# Binding an M67 Metallopeptidase Across Charged and Nonpolar Surface

Where arginines lie beside leucines and tryptophans, a binder must cover nonpolar surface while leaving each charge with water or a partner. A site on an M67 family metallopeptidase from Cyanobacteriota posed this problem to a 68-residue minibinder, which met it with its second and third helices.

Target sequence: MIAHAERTYPEECCGLLMGYVDRQSAPERRTLVEVFPVVNAWSLTVANELATVIPEALAGLKRAKTERYWIDPRDLLQAQRYARDRQFRVIGVYHSHPDHVAIPSECDRRLAWPHYSYLIVSVHQGKSQETHSWYLDDRQQFQSETLLIQD

Starting binder: QLLPRGASPEAIEARLAETEAEAERLGISYQDLFDDAKEFVDRNTDDLESSAHLVSRFQRRFYRKLNR

Modelled complex:
Amino acid sequence: MIAHAERTYPEECCGLLMGYVDRQSAPERRTLVEVFPVVNAWSLTVANELATVIPEALAGLKRAKTERYWIDPRDLLQAQRYARDRQFRVIGVYHSHPDHVAIPSECDRRLAWPHYSYLIVSVHQGKSQETHSWYLDDRQQFQSETLLIQD
Amino acid sequence: QLLPRGASPEAIEARLAETEAEAERLGISYQDLFDDAKEFVDRNTDDLESSAHLVSRFQRRFYRKLNR
């Protein structure tokens, strides 16, 4: 994950988090076991398609991969197959913030899925600095979390 | 919950729309169904491109609903 974020600088990197979820706790607890790196598929085509369904974000969607990420649906499906074959769940997403803090943006919030962990790596001038994990609460606001990691 | 093998993309999409409408009638959060919808698409089509197209359409409906 860290190496992926540094070599992708100054663009955002992204990928899927694999592991387990305990839905019996409140909030849910997720354990990270493995990462599934993907290519950031953000493009103007993606931005234009999202603008048809997220009107408020029009000003924020037309930006380069230096400030945006997208996971291609083919990669999502392949990640889901990979997880199923290994008895993992896809438990979240990771992405990097080149030259910004590891705090979710408004675009991150509007494109977030509930019940996922969002792990953000800040990368300043090509070097990773902070990693923070977030989840979306019942009011669609990001809250900080401690993501469990299984080595 | 599976459709017959070789179901068309239109039949798969129609089934997803029925599931979405049923969730709304029952007061079930549609967000909880996203992973199930991806699994349903993957199990009912062998073609990765067709599956990705259906997931993309479902994602846009999901984002529209989430961001009202």
């Amino acid at each position: 994950m860290i190496a992926h974020a540094e070599r992708t600088y100054p663009e955002e990197c992204c990928g899927l988090l694999m592991g387990y979820v305990d839905r019996q706790s409140a909030p849910e607890r997720r354990t990270l076991v493995e990462v599934f790196p993907v290519v950031n598929a953000w493009s103007l085509t993606v931005a234009n398609e999202l603008a048809t369904v997220i009107p408020e974000a029009l000003a924020g969607l037309k930006r380069a991969k230096t400030e945006r990420y997208w996971i291609d649906p083919r990669d999502l499906l392949q990640a889901q197959r990979y997880a199923r074959d290994r008895q993992f769940r896809v438990i979240g997403v990771y992405h990097s913030h080149p030259d910004h803090v590891a705090i979710p943006s408004e675009c991150d919030r509007r494109l977030a899925w509930p019940h996922y962990s969002y792990l953000i790596v800040s990368v300043h001038q090509g070097k990773s600095q902070e990693t923070h994990s977030w989840y979306l609460d019942d009011r669609q606001q990001f809250q900080s979390e401690t993501l469990l990691i299984q080595d | 919950q599976l459709l017959p093998r070789g179901a068309s993309p239109e039949a798969i999409e129609a089934r997803l729309a029925e599931t979405e409408a049923e969730a709304e009638r029952l007061g079930i959060s549609y967000q909880d169904l996203f992973d199930d919808a991806k699994e349903f698409v993957d199990r009912n089509t062998d073609d990765l491109e067709s599956s990705a197209h259906l997931v993309s359409r479902f994602q846009r409906r999901f984002y529209r609903k989430l961001n009202r």

All structures and binding outcomes here were computed, and none was measured. Each round mutated the working design, the best so far, and its mutations were carried forward only if predicted binding improved.

## The end of helix 3

Round 1 combined R60F and Y63E. Binder R60 had formed a salt bridge with target E49, while Y63 had rested against target L50, W70, L111 and W113, hydrogen-bonding to the last two. The pair seemed to diminish predicted affinity. No reliable pose emerged, but losing an ion pair and placing a charge among nonpolar groups were both plausible costs.

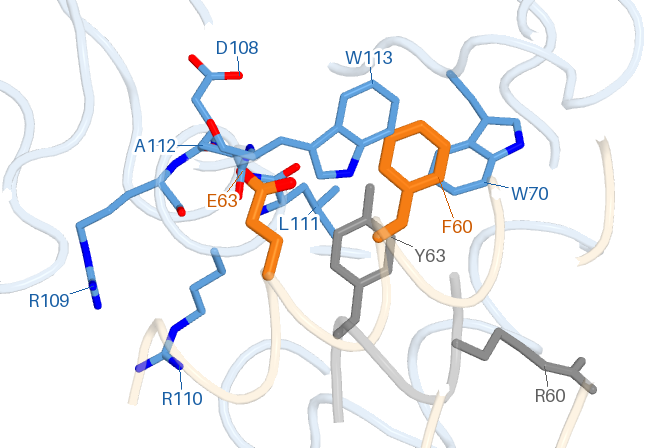
Y63E and R60F laid onto the earlier pose, with old side chains gray, new ones orange and target residues, including W70, L111 and W113, blue. Each close-up shows one of several predicted models, with close polar atoms joined by dashes; the text counts only contacts that most of the models share.

Round 2 made D32N and N67S. Binder D32 had no steady partner, whereas N67 had touched target I54 and hydrogen-bonded to R110. Judged against the working design, the mutations conferred weaker modelled binding. The pose was uncertain, though serine may have been too short to reach R110.

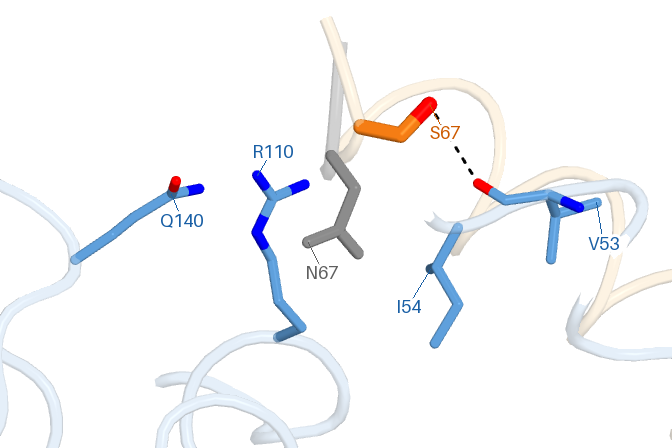
N67S beside target V53, I54 and R110.

## The target's central helix and the flanking sites

Round 3 introduced E39G and L48H. Binder E39 had grazed target Q80 and R84, and L48 had lain against R74, L77 and Q78 on the same target helix. With both mutations present, predicted binding appeared diminished. The binder could not be placed confidently. Glycine may have loosened helix 2, or histidine may have suited L77 poorly.

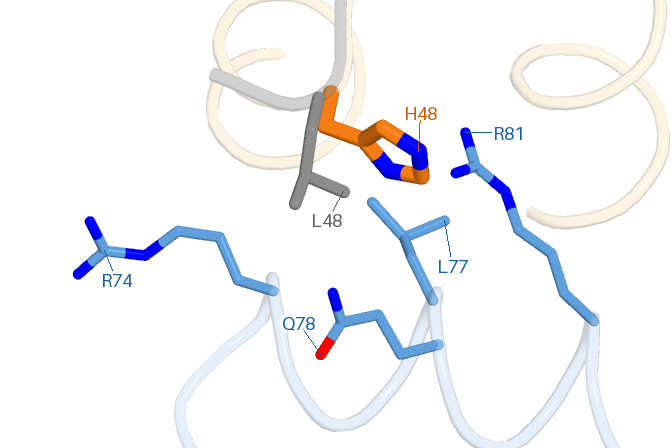
L48H laid onto the earlier pose near target R74, L77 and Q78.

Round 4 paired S51A with R60K. Binder S51 had only brushed target L77, and R60 had paired with target E49. This variant outperformed the working design in computed binding and replaced it. K60 settled against target V53, and binder F34 and F58 gained contacts with target Y116 and W113, respectively. A51 still only brushed L77, so any benefit from it may have come from alanine's preference for helices.

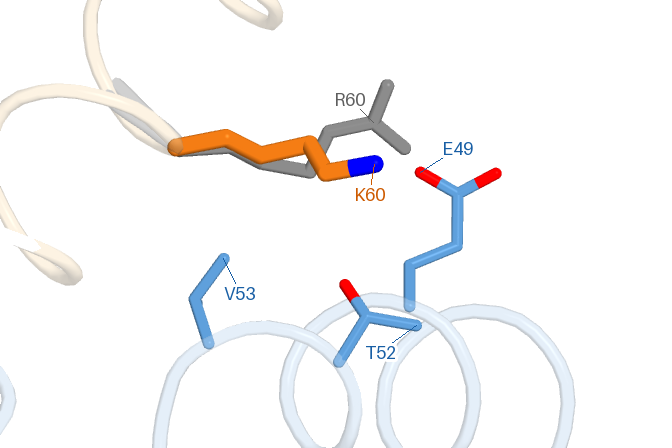
R60K near target E49, T52 and V53.

Round 5 brought K38M and the reversal K60R. Binder K38 had touched target Q80 and hydrogen-bonded to Q80 and Y116, while K60 had leaned on target V53. The predictions indicated a probable gain in affinity, and both mutations were kept. M38 lay against Q80, R60 regained target E49, and binder S29 and Y30 engaged target R23 and H115, although binder D35 and E39 lost polar contacts. Methionine may have filled lysine's space without the cost of burying a charge.

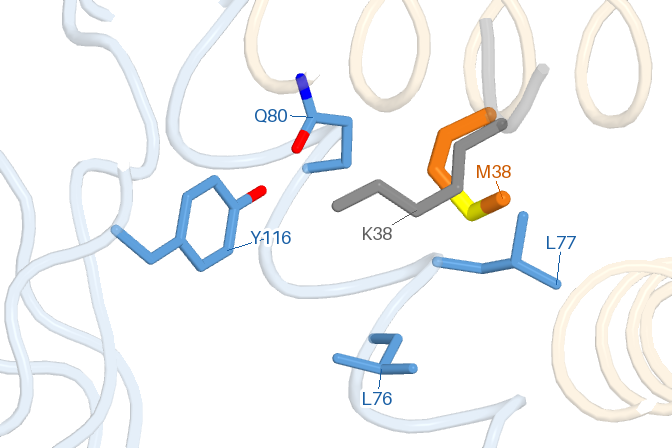
K38M among target L76, L77, Q80 and Y116.

Round 6 tried L48S and Q59W. Binder L48 had covered target R74 and L77, and Q59 had rested on target W70. Together they seemed to cut predicted affinity sharply. With no dependable pose, lost packing at 48 and crowding at 59 remained conjectures.

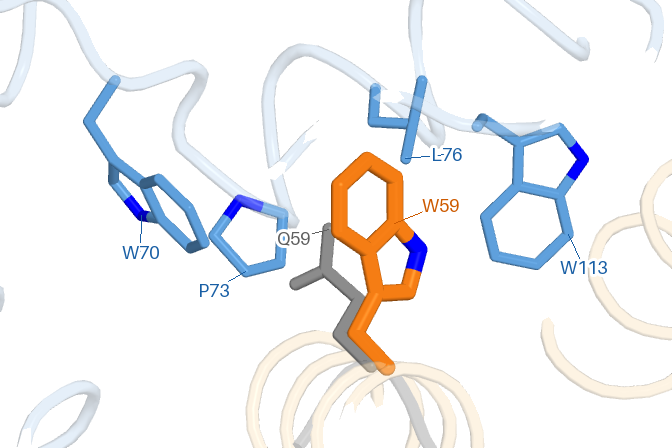
Q59W near target W70, P73 and W113.

Round 7 made F34Y and D42E. Binder F34 had nestled among target L76, W113 and Y116, and D42 had formed salt bridges with target R81 and R84. Relative to the working design, the pair conferred diminished computed binding. E42 kept both bridges, but Y34 lost L76, binder Y30 lost target H115, and binder R43 approached the like charge of R84. The added hydroxyl or the longer acid may have displaced helix 2.

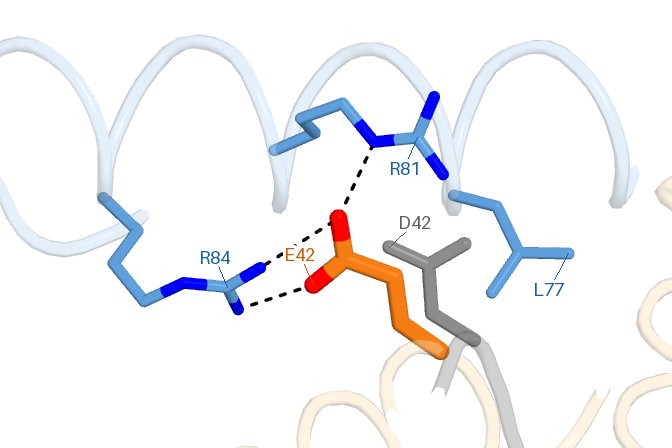
D42E beside target L77, R81 and R84.

## Around target R74 and W70

Round 8 combined F34N and E49F. Binder F34 had contacted target L76, W113 and Y116, and the binder's own E49 had formed a salt bridge with target R74. With these mutations, modelled binding appeared greatly diminished. No trustworthy pose was obtained, but the pair presumably sacrificed both aromatic packing and charge pairing.

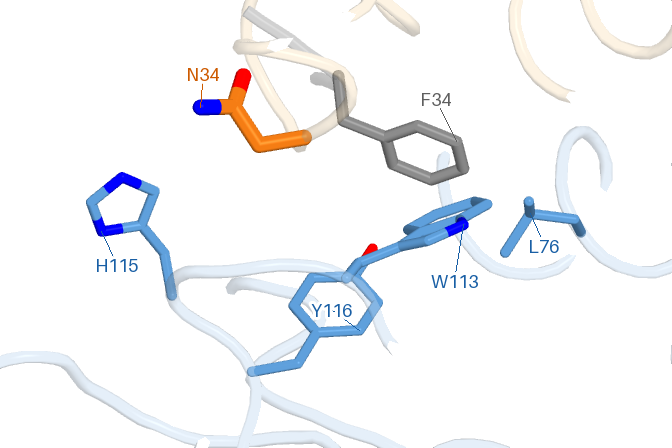
F34N near target L76, W113 and Y116.

Round 9 introduced E49V and A51L. Binder E49 had paired with target R74, and A51 had sat just within reach of target L77. The binder carrying them fell far below the working design in predicted binding. Its placement was unresolved. Valine could not balance R74's charge, and leucine may have lacked room.

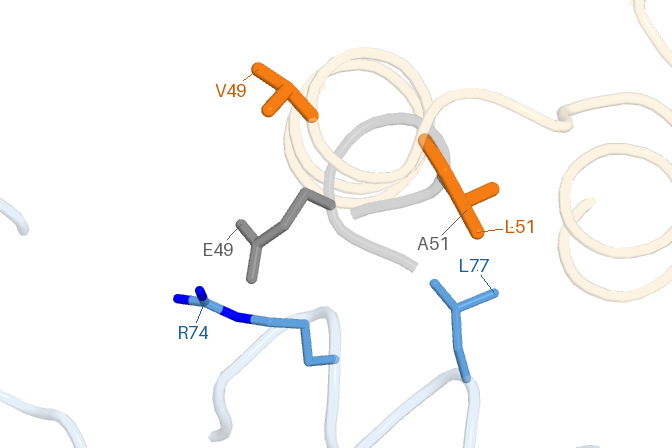
E49V and A51L laid onto the earlier pose beside target R74 and L77.

Round 10 made E49A and Q59S, shortening the binder's partners for target R74 and W70. The computed verdict was probably a large loss in affinity. No pose was convincing, but since both side chains shrank, missing contacts were a likelier cause than crowding.

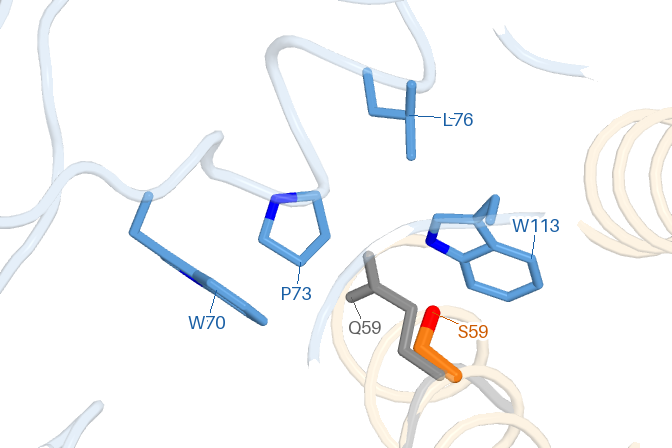
Q59S near target W70, P73 and L76.

Round 11 paired Q59A with R60V, at residues that had touched target W70 and bridged to target E49, respectively. The mutations seemed to lower predicted affinity severely, and left the pose undetermined. Round 4 had done without that bridge, which suggested a cost at 59, although valine's poor fit in helices could also have mattered.

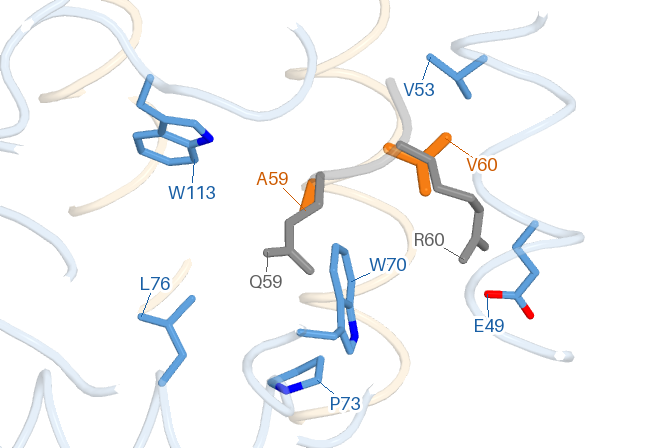
R60V and Q59A near target E49, V53 and W70.

## The patch at target L111 and W113

Round 12 made F62L and Y63L. Binder F62 had lain on target W113 and P114, while Y63 had spanned target L50, W70, L111 and W113, with hydrogen bonds to W113 and the L111 backbone. Judged against the working design, the pair conferred much stronger predicted binding, and both were retained.

L62 touched only W113 and L63 only L111, so the local contacts did not explain the gain. Elsewhere, binder Y30 and Q31 came to rest on W113 and D35 gained a backbone hydrogen bond with target Q80, while bonds to target R23 and H115 disappeared. The smaller leucines may have let the two helices seat better around W113.

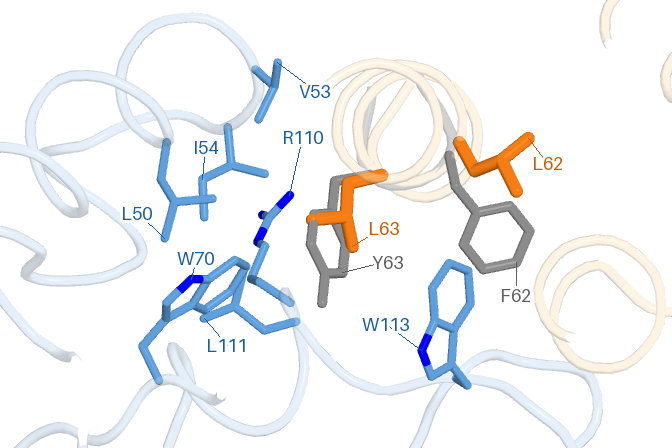
Y63L and F62L near target L50, W70, L111 and W113.

## The face around target L77

Round 13 tried E39S and A52I. Binder E39 had touched target R84 and made a backbone hydrogen bond with Q80, and A52 had fitted against target P73 and R74. In their presence, computed binding appeared much weaker. S39 kept the backbone bond, but I52 touched target R74 and L77, and binder D42 and L48 lost packing contacts. The branched side chain may have wedged the surfaces apart.

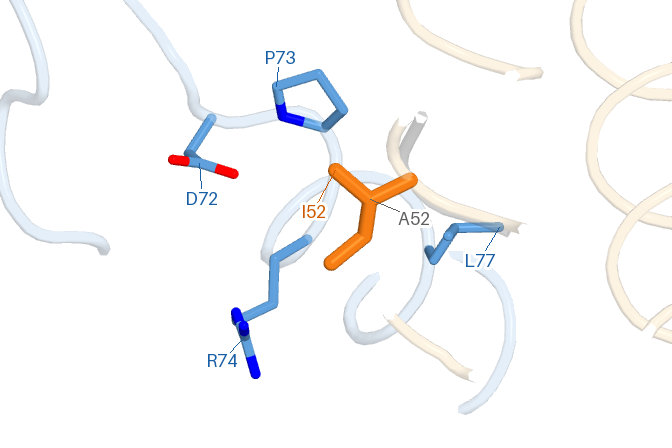
A52I beside target P73, R74 and L77.

Round 14 combined M38A and Q59H. Binder M38 had reached target L76, L77 and Q80, and Q59 had met target W70. This variant underperformed the working design by a wide margin in modelled binding. H59 kept W70 and added target W113, but A38 scarcely reached the target, and binder D35 and E39 lost their backbone bonds with Q80. The space vacated by methionine was the likelier cause, though it was not tested alone.

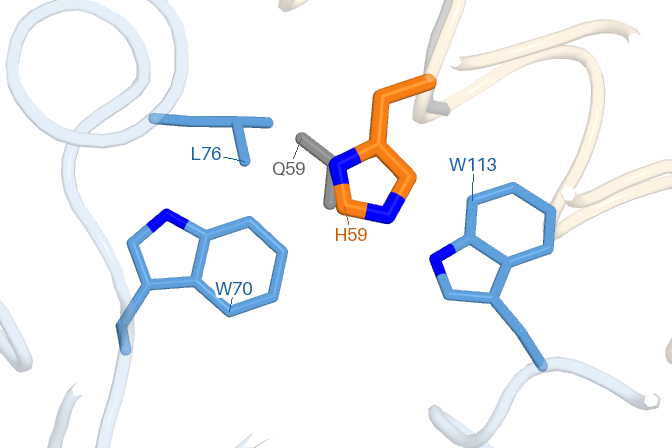
Q59H among target W70, L76 and W113.

Round 15 introduced L48H and R64I. Binder L48 had contacted target R74, L77 and Q78, and R64 had touched target V53. The prediction read as a probable loss in affinity. I64 preserved its contact while H48 kept only R74, suggesting that histidine covered this surface less well than leucine.

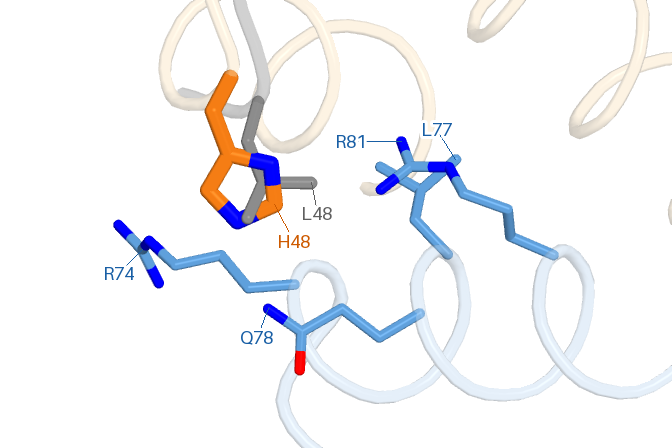
L48H near target R74, L77 and Q78.

Round 16 made D42S and L48A. Both original residues had touched target L77, with D42 also bridging target R81 and R84, and L48 reaching R74 and Q78. The pair seemed to reduce computed affinity. S42 merely grazed L77, and A48 had no lasting contact. A new salt bridge from binder E39 to R84 apparently did not compensate.

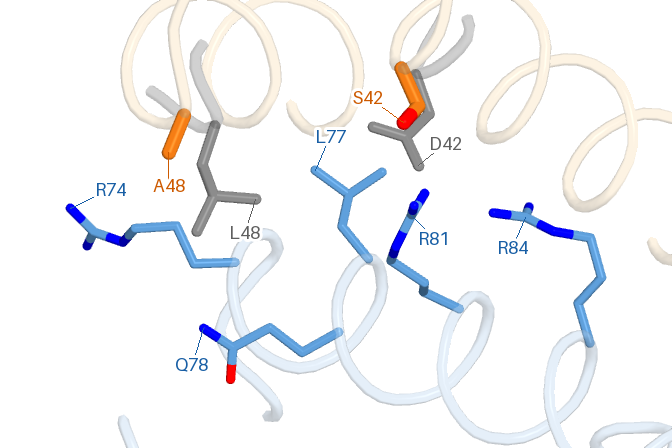
D42S and L48A facing target R74, L77, R81 and R84.

## Beside target Y116 and P73

Round 17 paired Q31F with S56L. Binder Q31 had lain against target W113 and Y116, and S56 against target P73. Compared with the working design, the mutations conferred far weaker predicted binding. F31 touched target W113 and P114, and L56 kept P73. Despite some new packing elsewhere, binder Y30, D32 and Q59 lost target W113, R89 and W70, respectively, so the added bulk may have shifted neighbouring residues off their partners.

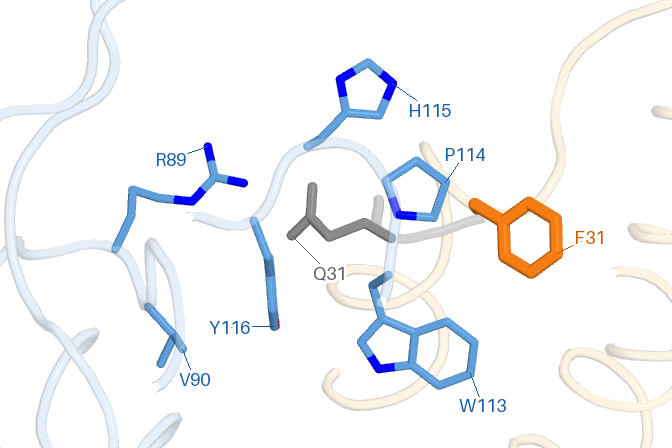
Q31F near target R89, W113, P114 and Y116.

## The interface as a whole

The best design came from round 12 and carried K38M, S51A, F62L and Y63L. Its predicted binding was far better than that of the starting binder, and its interface was modelled with confidence.

Final binder: QLLPRGASPEAIEARLAETEAEAERLGISYQDLFDDAMEFVDRNTDDLESAAHLVSRFQRRLLRKLNR

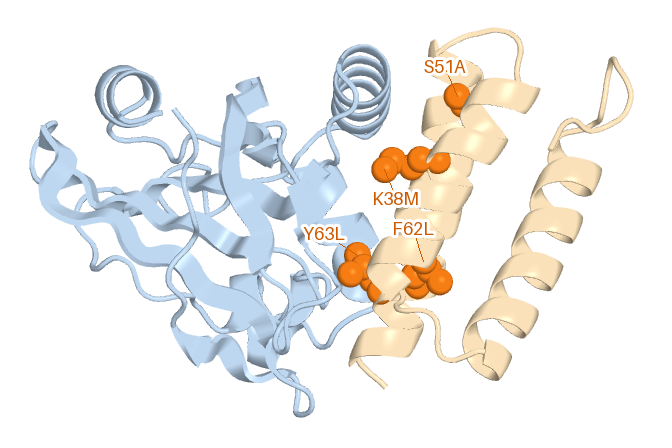
The final complex, with the target pale blue, the binder pale orange and side chains that differ from the start as orange spheres.

Because mutations came in pairs, the preferences of single positions remained inferences. The predictions favored a nonpolar core, with binder F34, M38 and L48 covering target L76 and L77, and leucines over aromatic rings at 62 and 63, against target W113 and L111. Around it they favored matched polar groups: binder D42 facing target R81 and R84, binder E49 facing target R74, binder R60 facing target E49, and binder Q59 and N67 meeting target W70 and R110. Lysine was also tolerated at 60.

The predictions disfavored variants that shortened binder residues 34, 38 or 48 or made them more polar, removed the acids at 42 or 49, replaced Q59, or added bulk at 31, 51, 52 or 56. Overall they favored nonpolar side chains sized to the available space, bordered by acids that met the target's arginines.